Biochemist: How does a nanobody grip a helical surface where greasy side chains lie among charged ones? It has to cover the former without stranding the latter away from water. The target is a TetR family transcriptional regulator from Actinomycetes, possibly just one domain of it.

Target: MNAPSTQDTACETPRPMRADARRNHQRIVECAREAFAEHGPDAPLDDIARRAGVGPGTLYRHFPHRDALIEAVYRSSIENLAARAFELMETHPPVEALELWFRAQVDYVMDKQSLAMTLKAAIDRGSEAFTLCSKLITEAATTMLRNAQATGLIRPELEPRDLLRLGHGIGVACDNAPEAADRLIAVTLAGLRTPG

Starting nanobody: QVQLQESGGGLVQAGGSLRLSCAASGRNTGILLTGWYRQAPGKERELVATISLVENAEYADSVRGRFTIARDNAKNTVYLQMNSLNPEDTAVYYCNAYAFDRRNGTIELYWGQGTQVTVSS

Predicted starting complex, target first:
Amino acid sequence: MNAPSTQDTACETPRPMRADARRNHQRIVECAREAFAEHGPDAPLDDIARRAGVGPGTLYRHFPHRDALIEAVYRSSIENLAARAFELMETHPPVEALELWFRAQVDYVMDKQSLAMTLKAAIDRGSEAFTLCSKLITEAATTMLRNAQATGLIRPELEPRDLLRLGHGIGVACDNAPEAADRLIAVTLAGLRTPG
Amino acid sequence: QVQLQESGGGLVQAGGSLRLSCAASGRNTGILLTGWYRQAPGKERELVATISLVENAEYADSVRGRFTIARDNAKNTVYLQMNSLNPEDTAVYYCNAYAFDRRNGTIELYWGQGTQVTVSS
């Protein structure tokens, strides 16, 4: 055994990752998320490696290019948003869970707009990673909405894509305007309820 | 940890059928979105079919009408029924699944080891 195997990137044949390498991968992505939030997608990669407690060579082996790291951060954020939906449905009544998740979605869009613009070409190509994330978030929205509609308190004609479009629209329109986002979220959530 | 194991591959004549199975095992087996992918020699892995927790199924155009995906939540198993097989369907078939870990509040994507399907003319 001369050297560790190179880790797979997106769309490669699946391989198990050593526990140590998985922890490094996750730590790099978390530190990158923070750095991109503070400095945008141009945050220095050396600073990210330093925050993560890894050498630059280790960061390069996980993420050969800046775009690969930005993609991983974007993917991770979508996966976290989906996970939040399932967590909320287990810990809150259905309508409250929907409302909390909708707020989380708007916040996500406001925080990740610059990363999405950077990755537009990759998103437009419909790479496997983005396709999987899109299907995952659609599943989360579908499950959340049907759970809430089963109470009779949420308009039955709404489709899961409507929730995603509304959250996206508010998040894009209210970039750097959190008080406006709060107002539009409140108006939207009131409008989702069955008239009565 | 979730583990995915594919089975049901093999050699089949053109026009024949195979049924692939993917069984999920391990702790916290709350399986969400799951699907089948394939990789032919020298090509990139491509989507074949997905099925959501609420059983919405989607298919690649190349297999629509010939392949059917289904899931059995009691057995934590997803199936791919492949009919009217042709040599272009020859590939290693992989299943994947997103699984929700209630302890950590996280979702992770898992892949199986793959099963070979060979369609002879």
């Amino acid at each position: 055994m001369n050297a560790p195997s190179t880790q797979d990137t997106a769309c490669e044949t699946p391989r198990p990752m050593r526990a140590d390498a998985r922890r490094n991968h996750q730590r790099i992505v978390e530190c990158a998320r923070e750095a991109f939030a503070e400095h945008g997608p141009d945050a220095p990669l050396d600073d990210i490696a330093r925050r993560a407690g890894v050498g630059p060579g280790t960061l390069y082996r996980h993420f050969p290019h800046r775009d690969a790291l930005i993609e991983a951060v974007y993917r991770s954020s979508i996966e976290n948003l989906a996970a939040r939906a399932f967590e909320l449905m287990e810990t809150h009544p259905p309508v409250e869970a929907l409302e909390l998740w909708f707020r989380a979605q708007v916040d996500y869009v406001m925080d990740k707009q610059s990363l999405a613009m950077t990755l537009k070409a990759a998103i437009d190509r419909g790479s496997e990673a983005f396709t999987l994330c899109s299907k995952l978030i659609t599943e989360a929205a579908t499950t959340m909405l049907r759970n809430a509609q089963a109470t009779g308190l949420i308009r039955p004609e709404l489709e899961p894509r409507d929730l995603l479009r509304l959250g996206h629209g508010i998040g894009v329109a209210c970039d750097n305007a959190p008080e406006a986002a709060d107002r539009l979220i409140a108006v939207t959530l009131a409008g989702l309820r069955t008239p009565g | 940890q979730v583990q995915l194991q594919e089975s049901g591959g093999g050699l089949v004549q053109a026009g024949g059928s195979l049924r692939l199975s993917c069984a999920a095992s391990g702790r916290n087996t709350g399986i969400l979105l799951t699907g089948w992918y394939r990789q032919a020699p020298g090509k990139e892995r491509e989507l074949v079919a997905t099925i959501s927790l609420v059983e919405n199924a989607e298919y690649a155009d190349s297999v629509r009408g010939r392949f059917t995906i289904a899931r059995d939540n009691a057995k934590n198993t997803v199936y791919l029924q492949m009919n009217s097989l042709n040599p272009e369907d020859t590939a290693v078939y992989y299943c994947n699944a997103y699984a929700f870990d209630r302890r950590n509040g996280t979702i992770e994507l898992y892949w199986g080891q793959g099963t070979q399907v060979t369609v002879s003319s």

Structural biologist: All the structures and effects here are computed predictions, with no binding measurements behind them. Numbering runs sequentially along each chain, without an antibody scheme. Replacements are always in the nanobody, and each mutant is built on and compared with the current lead, initially the starting sequence.

Biochemist: What does Arg102Phe do in CDR3?

Structural biologist: It is predicted to impair binding severely. Arg102 lies against the target's Glu90 and forms a salt bridge with it. Phenylalanine cannot pair with that charge, which probably explains why no reliable complex emerges.

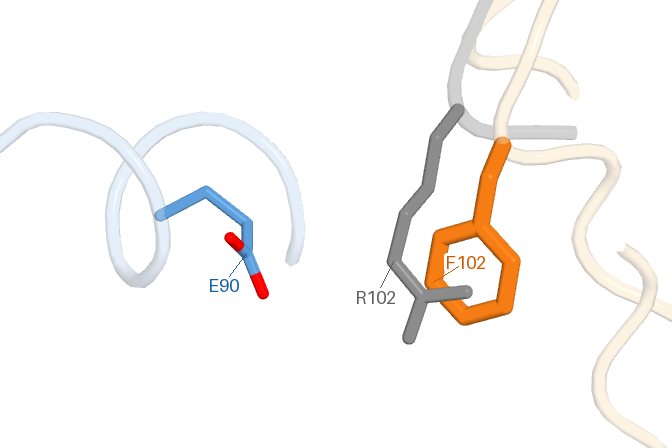
Arg102Phe beside Glu90, with the old side chain in gray, the new one in orange and target residues in blue. Here and below, any dashes link polar atoms that lie close in one sampled model; the text follows the consensus of the predictions, so the two can differ.

Biochemist: And Leu32Val + Val54Leu + Tyr98Leu, one in each CDR?

Structural biologist: Predicted binding is essentially unchanged. Val32 still touches the target's Phe86, and Leu54 reaches its Arg146, which valine only grazed. Leu98 keeps tyrosine's contact with target Leu136 but loses the packing and hydrogen bond with Glu79. The nanobody shifts, and its Leu33 loses a backbone hydrogen bond to target Glu139. Gains and losses may cancel.

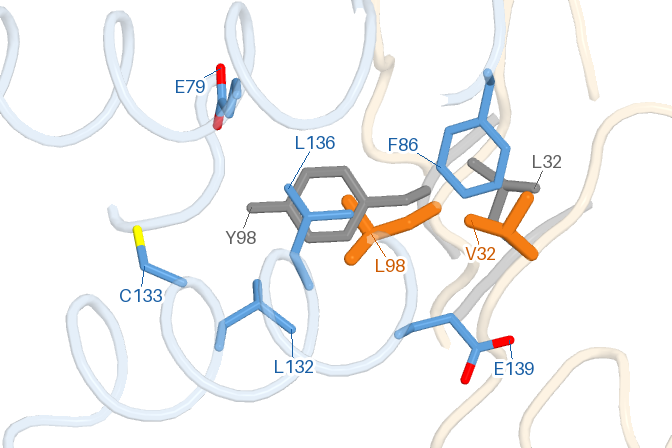
Tyr98Leu and Leu32Val, with target Glu79, Phe86, Leu132 and Leu136.

Biochemist: What about Glu58Tyr in CDR2?

Structural biologist: This is predicted to impair binding sharply. Glu58 forms a salt bridge with the target's Lys135, and with tyrosine there the nanobody finds no convincing position. The lost charge, the added bulk or both could be responsible.

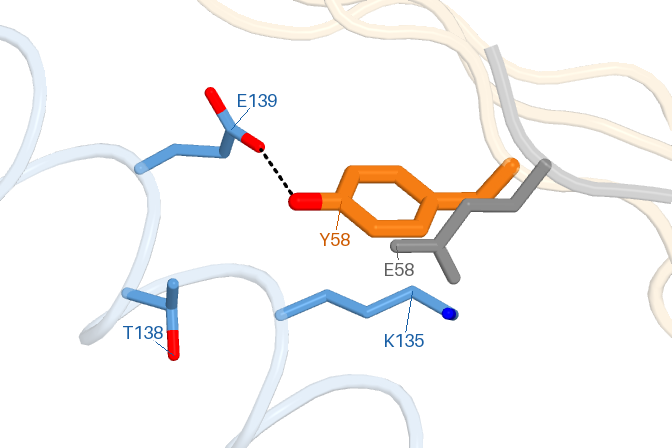
Glu58Tyr near target Lys135, Thr138 and Glu139.

Biochemist: How does Leu33Arg + Phe100Leu fare?

Structural biologist: The pair is predicted to impair binding greatly, leaving no dependable complex. Leu33 in CDR1 rests against the target's Lys135, where arginine would bring like charges together. Phe100 in CDR3 covers target Ala83, Phe86 and Glu87, and leucine offers less surface. Either could do the damage.

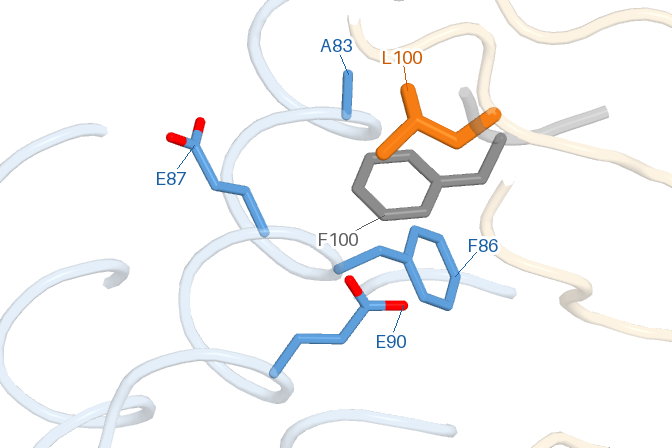
Phe100Leu with target Ala83, Phe86, Glu87 and Glu90.

Biochemist: And Tyr98Ser + Leu109Gln, both in CDR3?

Structural biologist: They are predicted to impair binding heavily, and the docking becomes uncertain. Serine is too short to replace the ring against target Glu79 and Leu136, while glutamine puts a polar group where Leu109 brushes target Leu132. Since leucine at 98 was tolerated in another combination, I suspect lost hydrophobic coverage more than the lost hydrogen bond.

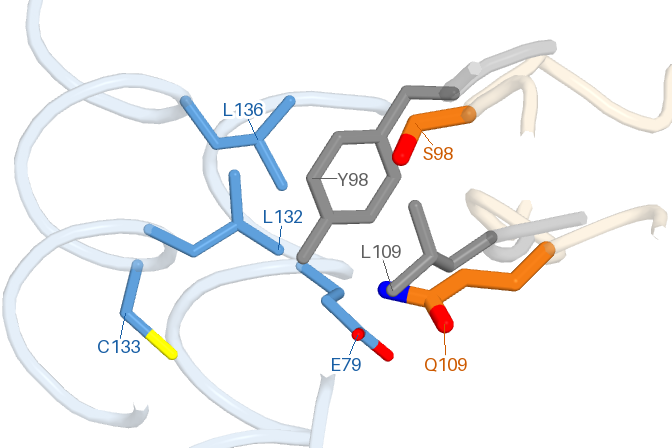
Tyr98Ser and Leu109Gln, with target Glu79, Leu132 and Leu136.

Biochemist: What happens with Val54Leu + Glu58Ser in CDR2?

Structural biologist: That mutant is predicted to impair binding. Leu54 settles against target Thr142, and Ser58 hydrogen-bonds to target Lys135 in place of the salt bridge. The nanobody's Ser52 gains a hydrogen bond to target Glu139, but Leu33 loses its own, and Arg102 no longer packs against Glu90. A neutral hydroxyl may be a poor substitute for the carboxylate, though it isn't tested alone.

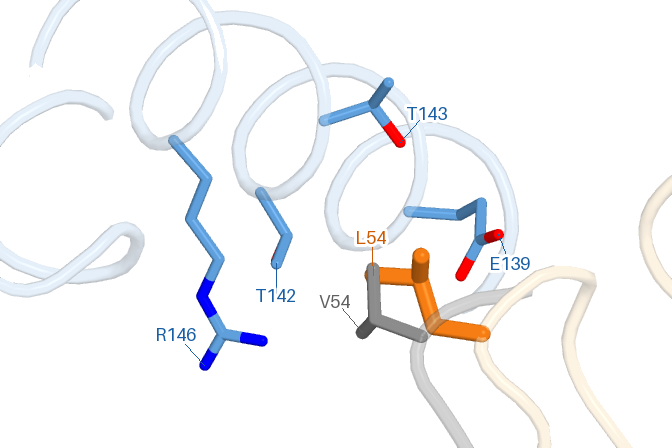
Val54Leu among target Glu139, Thr142, Thr143 and Arg146.

Biochemist: What of Glu58Trp + Phe100Ile?

Structural biologist: Together they are predicted to impair binding drastically, with no trustworthy arrangement of the chains. Tryptophan removes the charge facing target Lys135, and isoleucine removes the ring beside target Phe86. Their shares cannot be separated.

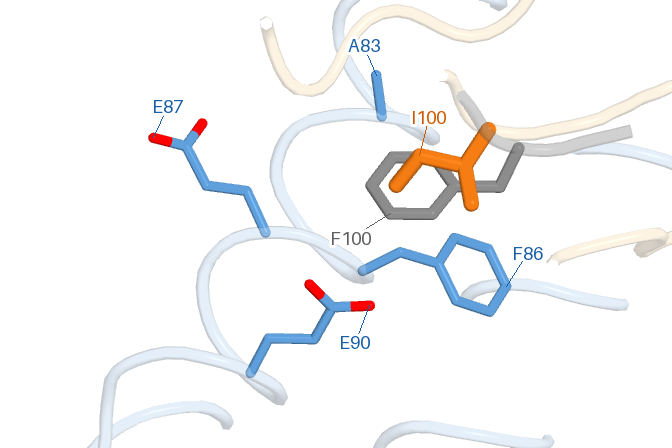
Phe100Ile facing target Ala83, Phe86, Glu87 and Glu90.

Biochemist: And Gly105Lys in CDR3?

Structural biologist: It is predicted to improve binding greatly. Glycine scarcely touches the target's Ala83, whereas lysine stretches along its Glu87 and forms a salt bridge with Glu90. A long, positive side chain appears to suit this acidic patch, even though the nanobody's Tyr98 loses its hydrogen bond to Glu79. This mutant becomes the current lead.

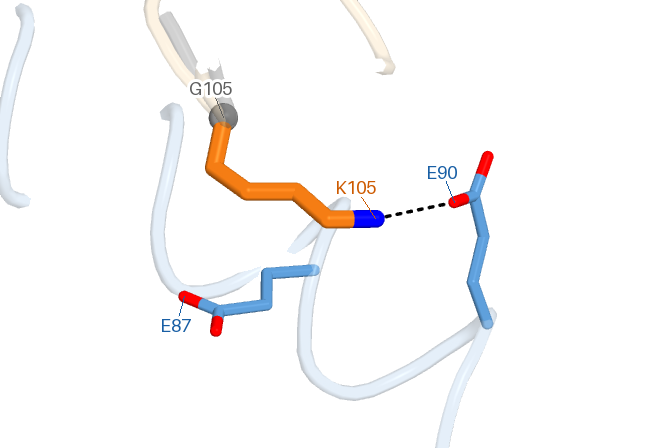
Gly105Lys with target Glu87 and Glu90.

Biochemist: With Lys105 in place, what does Leu32His + Glu108Trp do?

Structural biologist: The combination is predicted to impair binding. His32 still meets target Phe86. In CDR3, Glu108 has a salt bridge to target Arg22 and a hydrogen bond to Gln26, while tryptophan merely leans on Arg22. Lys105 also switches its salt bridge from Glu90 to Glu87. Losing the polar pairings at 108 is a plausible cause, but histidine may contribute.

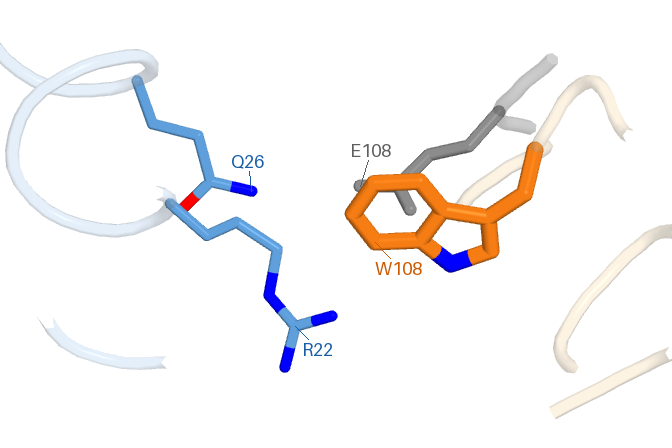
Glu108Trp beside target Arg22 and Gln26.

Biochemist: How about Leu109Arg + Tyr110Phe, at the end of CDR3?

Structural biologist: These are predicted to impair binding substantially. Leu109 lightly touches target Glu79 and Leu132, while arginine forms a salt bridge with Glu128. Phe110 gives up tyrosine's faint contact with target Arg22. Despite new hydrogen bonds from the nanobody's Tyr37 and Thr50, the loop loses Tyr98's packing on Leu132, Lys105's bridge to Glu90 and Glu108's bond to Gln26. The new charge pair seems not to repay that disruption.

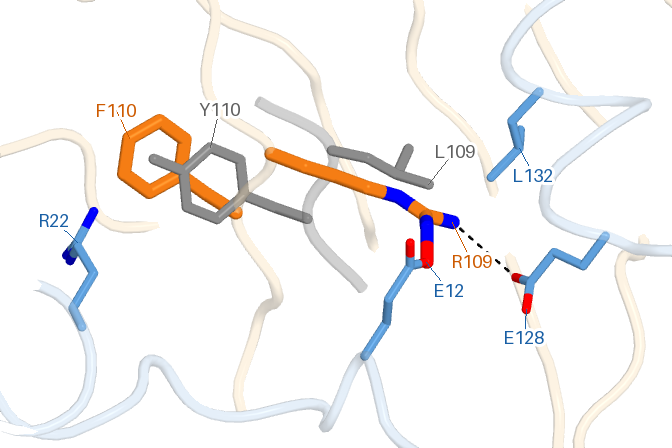
Leu109Arg and Tyr110Phe, with target Arg22, Glu128 and Leu132.

Biochemist: What does Ile107Gln do?

Structural biologist: It is predicted to impair binding severely, and no credible complex remains. Ile107 in CDR3 nestles against the target's Ala82, Ala83, Phe86 and Leu136. Those nonpolar side chains offer an amide no hydrogen-bond partner, so burying glutamine there is probably costly.

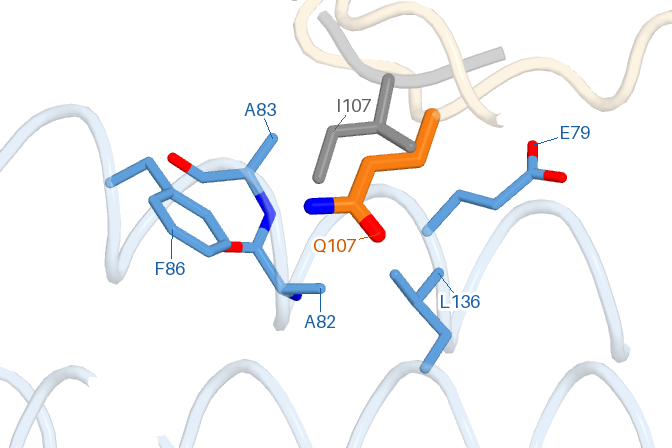
Ile107Gln laid onto the earlier design's pose, with target Ala82, Ala83, Phe86 and Leu136.

Biochemist: And Thr50Ile + Phe100Val + Ile107Asn?

Structural biologist: The trio is predicted to impair binding greatly, with no settled docking. Thr50 in CDR2 packs against target Lys135, and isoleucine adds bulk there. Valine shrinks the cover over target Ala83 and Phe86, and asparagine puts another amide into the nonpolar patch. That last change might suffice, judging from glutamine.

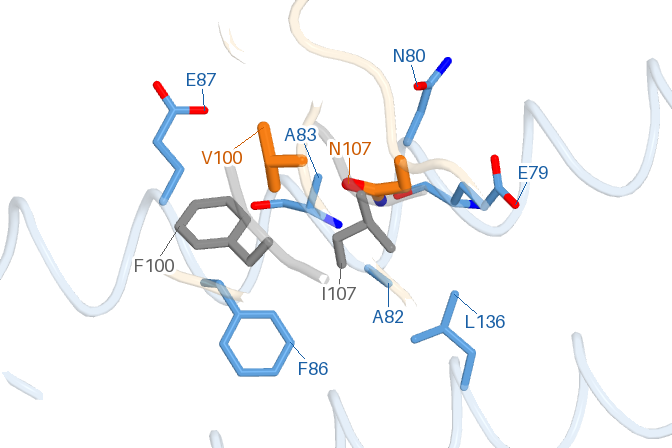
Ile107Asn and Phe100Val laid onto the earlier design's pose, with target Ala82, Ala83, Phe86 and Leu136.

Biochemist: What comes of Asn96Gly + Phe100Tyr in CDR3?

Structural biologist: This mutant is predicted to impair binding sharply. Gly96 loses asparagine's slight contact with target Leu132, while Tyr100 covers Ala83 and Phe86 as phenylalanine did. The nanobody moves, losing its Arg45 salt bridge to target Glu128, its Thr50 contact with Lys135 and its Leu33 backbone bond to Glu139. Local contacts don't explain the shift, though glycine might loosen the loop's base.

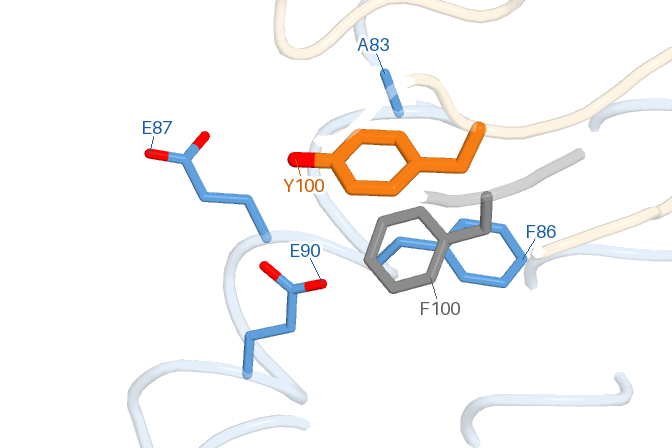
Phe100Tyr with target Ala83, Phe86, Glu87 and Glu90, the old binder laid onto the new pose.

Biochemist: And Tyr98Phe + Phe100Tyr + Tyr110His?

Structural biologist: That set is predicted to improve binding. Phe98 gives up a hydrogen bond to the backbone of target Leu132 but keeps packing on Glu79, Leu132 and Leu136. Tyr100 stays against target Phe86 and now touches and hydrogen-bonds to Glu90. His110 makes no lasting contact, and the backbone of Leu109 gains a hydrogen bond to target Glu79. No single replacement can take the credit, but tyrosine at 100 is evidently acceptable here, casting suspicion on Gly96 in the previous mutant. All three join the current lead.

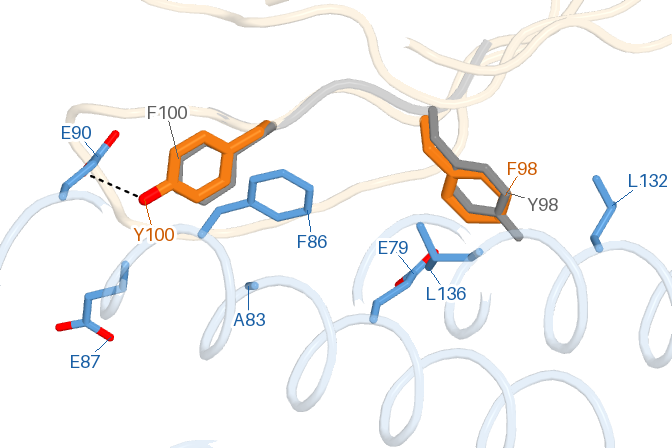
Tyr98Phe and Phe100Tyr, with target Glu79, Phe86, Glu90, Leu132 and Leu136.

Biochemist: What about Leu32Ile + Ser52Gly, in CDR1 and CDR2?

Structural biologist: They are predicted to improve binding. Ile32 keeps the contact with target Phe86, and Gly52, like serine, hardly touches Glu139. The differences lie elsewhere: the nanobody's Leu33, Leu47 and Leu53 gain packing on target Glu139, Thr131 and Phe86 respectively, while Phe98 and Leu109 lose their contacts with Glu79. The loops may be seating more snugly. Both replacements are carried forward.

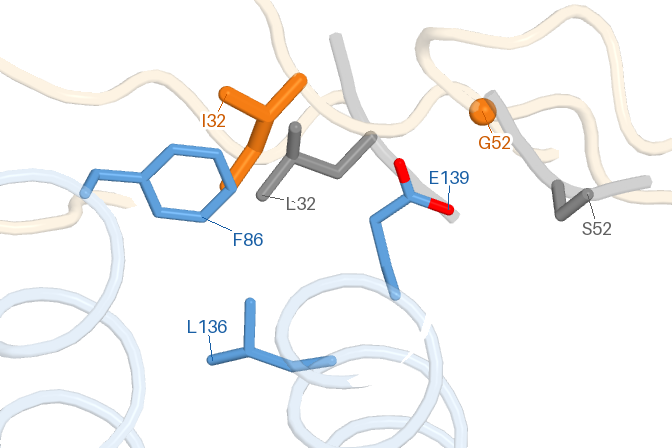
Leu32Ile and Ser52Gly, with target Phe86, Leu136 and Glu139.

Biochemist: How does Leu53Ser in CDR2 compare?

Structural biologist: Predicted binding stays about level. Serine gives up the packing on target Phe86, keeps the backbone hydrogen bond to Glu139 and adds side-chain bonds to Glu139 and Thr143. Polar contacts apparently compensate for the nonpolar one. The current lead keeps leucine.

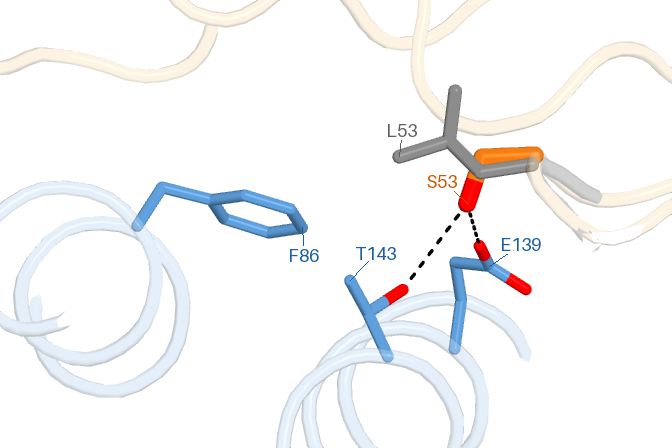
Leu53Ser with target Phe86, Glu139 and Thr143.

Biochemist: And Leu33Glu + Leu53Val + Asn56Tyr?

Structural biologist: These are predicted to impair binding heavily, leaving the complex ill defined. Leu33 lies against target Lys135 and Glu139, and a glutamate could be repelled by the latter. Valine shortens the side chain reaching Phe86, and tyrosine replaces the CDR2 asparagine that hydrogen-bonds to Glu139. Any of them may contribute.

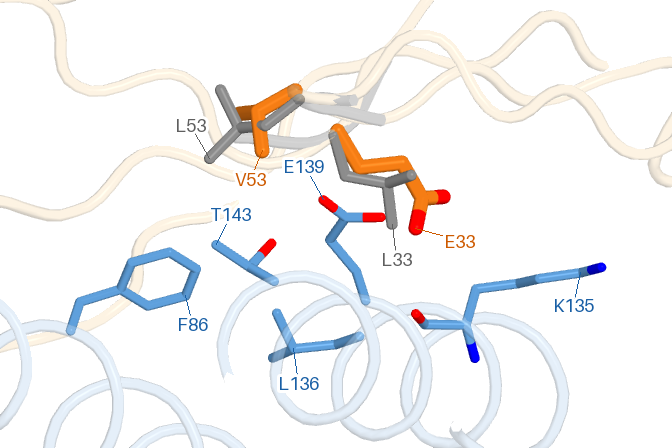
Leu53Val and Leu33Glu laid onto the earlier design's pose, with target Phe86, Lys135 and Glu139.

Biochemist: What does Leu33Met do?

Structural biologist: It makes little difference to predicted binding. Methionine packs on target Lys135 and Glu139 as leucine does, suggesting that an uncharged, greasy chain suits the spot. The nanobody's Tyr100 loses its contacts with Glu90, and Ile107 its contact with Phe86, without an evident penalty. Leucine stays.

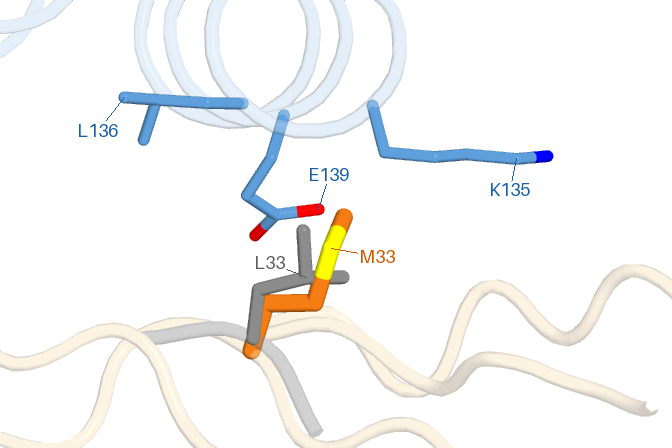
Leu33Met with target Lys135, Leu136 and Glu139.

Biochemist: Which design comes out best overall?

Structural biologist: The one carrying Leu32Ile + Ser52Gly + Tyr98Phe + Phe100Tyr + Gly105Lys + Tyr110His. It is predicted to bind far better than the start, with a confidently modelled interface.

Final nanobody: QVQLQESGGGLVQAGGSLRLSCAASGRNTGIILTGWYRQAPGKERELVATIGLVENAEYADSVRGRFTIARDNAKNTVYLQMNSLNPEDTAVYYCNAFAYDRRNKTIELHWGQGTQVTVSS

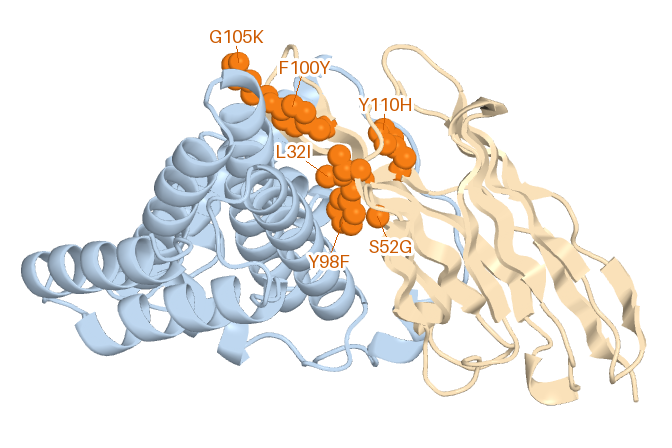
The whole final complex, with the target in pale blue, the binder in pale orange and side chains that differ from the start as orange spheres.

Biochemist: So what does this target want from a binder?

Structural biologist: The predictions favor a nonpolar center over the target's Ala82, Ala83, Phe86, Leu132 and Leu136. The nanobody supplies it with Ile107, an aromatic ring at 100 and sizeable hydrophobic side chains at 32 and 98. Leucine or methionine at 33 lies against target Lys135 and Glu139, while 53 accepts leucine or serine.

Around that center they favor complementary charges: the nanobody's Arg102 for target Glu90, Glu58 for Lys135, Glu108 for Arg22 and framework Arg45 for Glu128. Lys105 suits the acidic patch too, although in the final design it packs on Glu87 without a salt bridge.

They argue against an amide at 107 and against trading the charges at 58 or 102 for aromatic rings. Less certainly, because these come only in combinations, avoid a charge at 33, serine at 98, aliphatic side chains at 100, glycine at 96 and polar replacements for Leu109.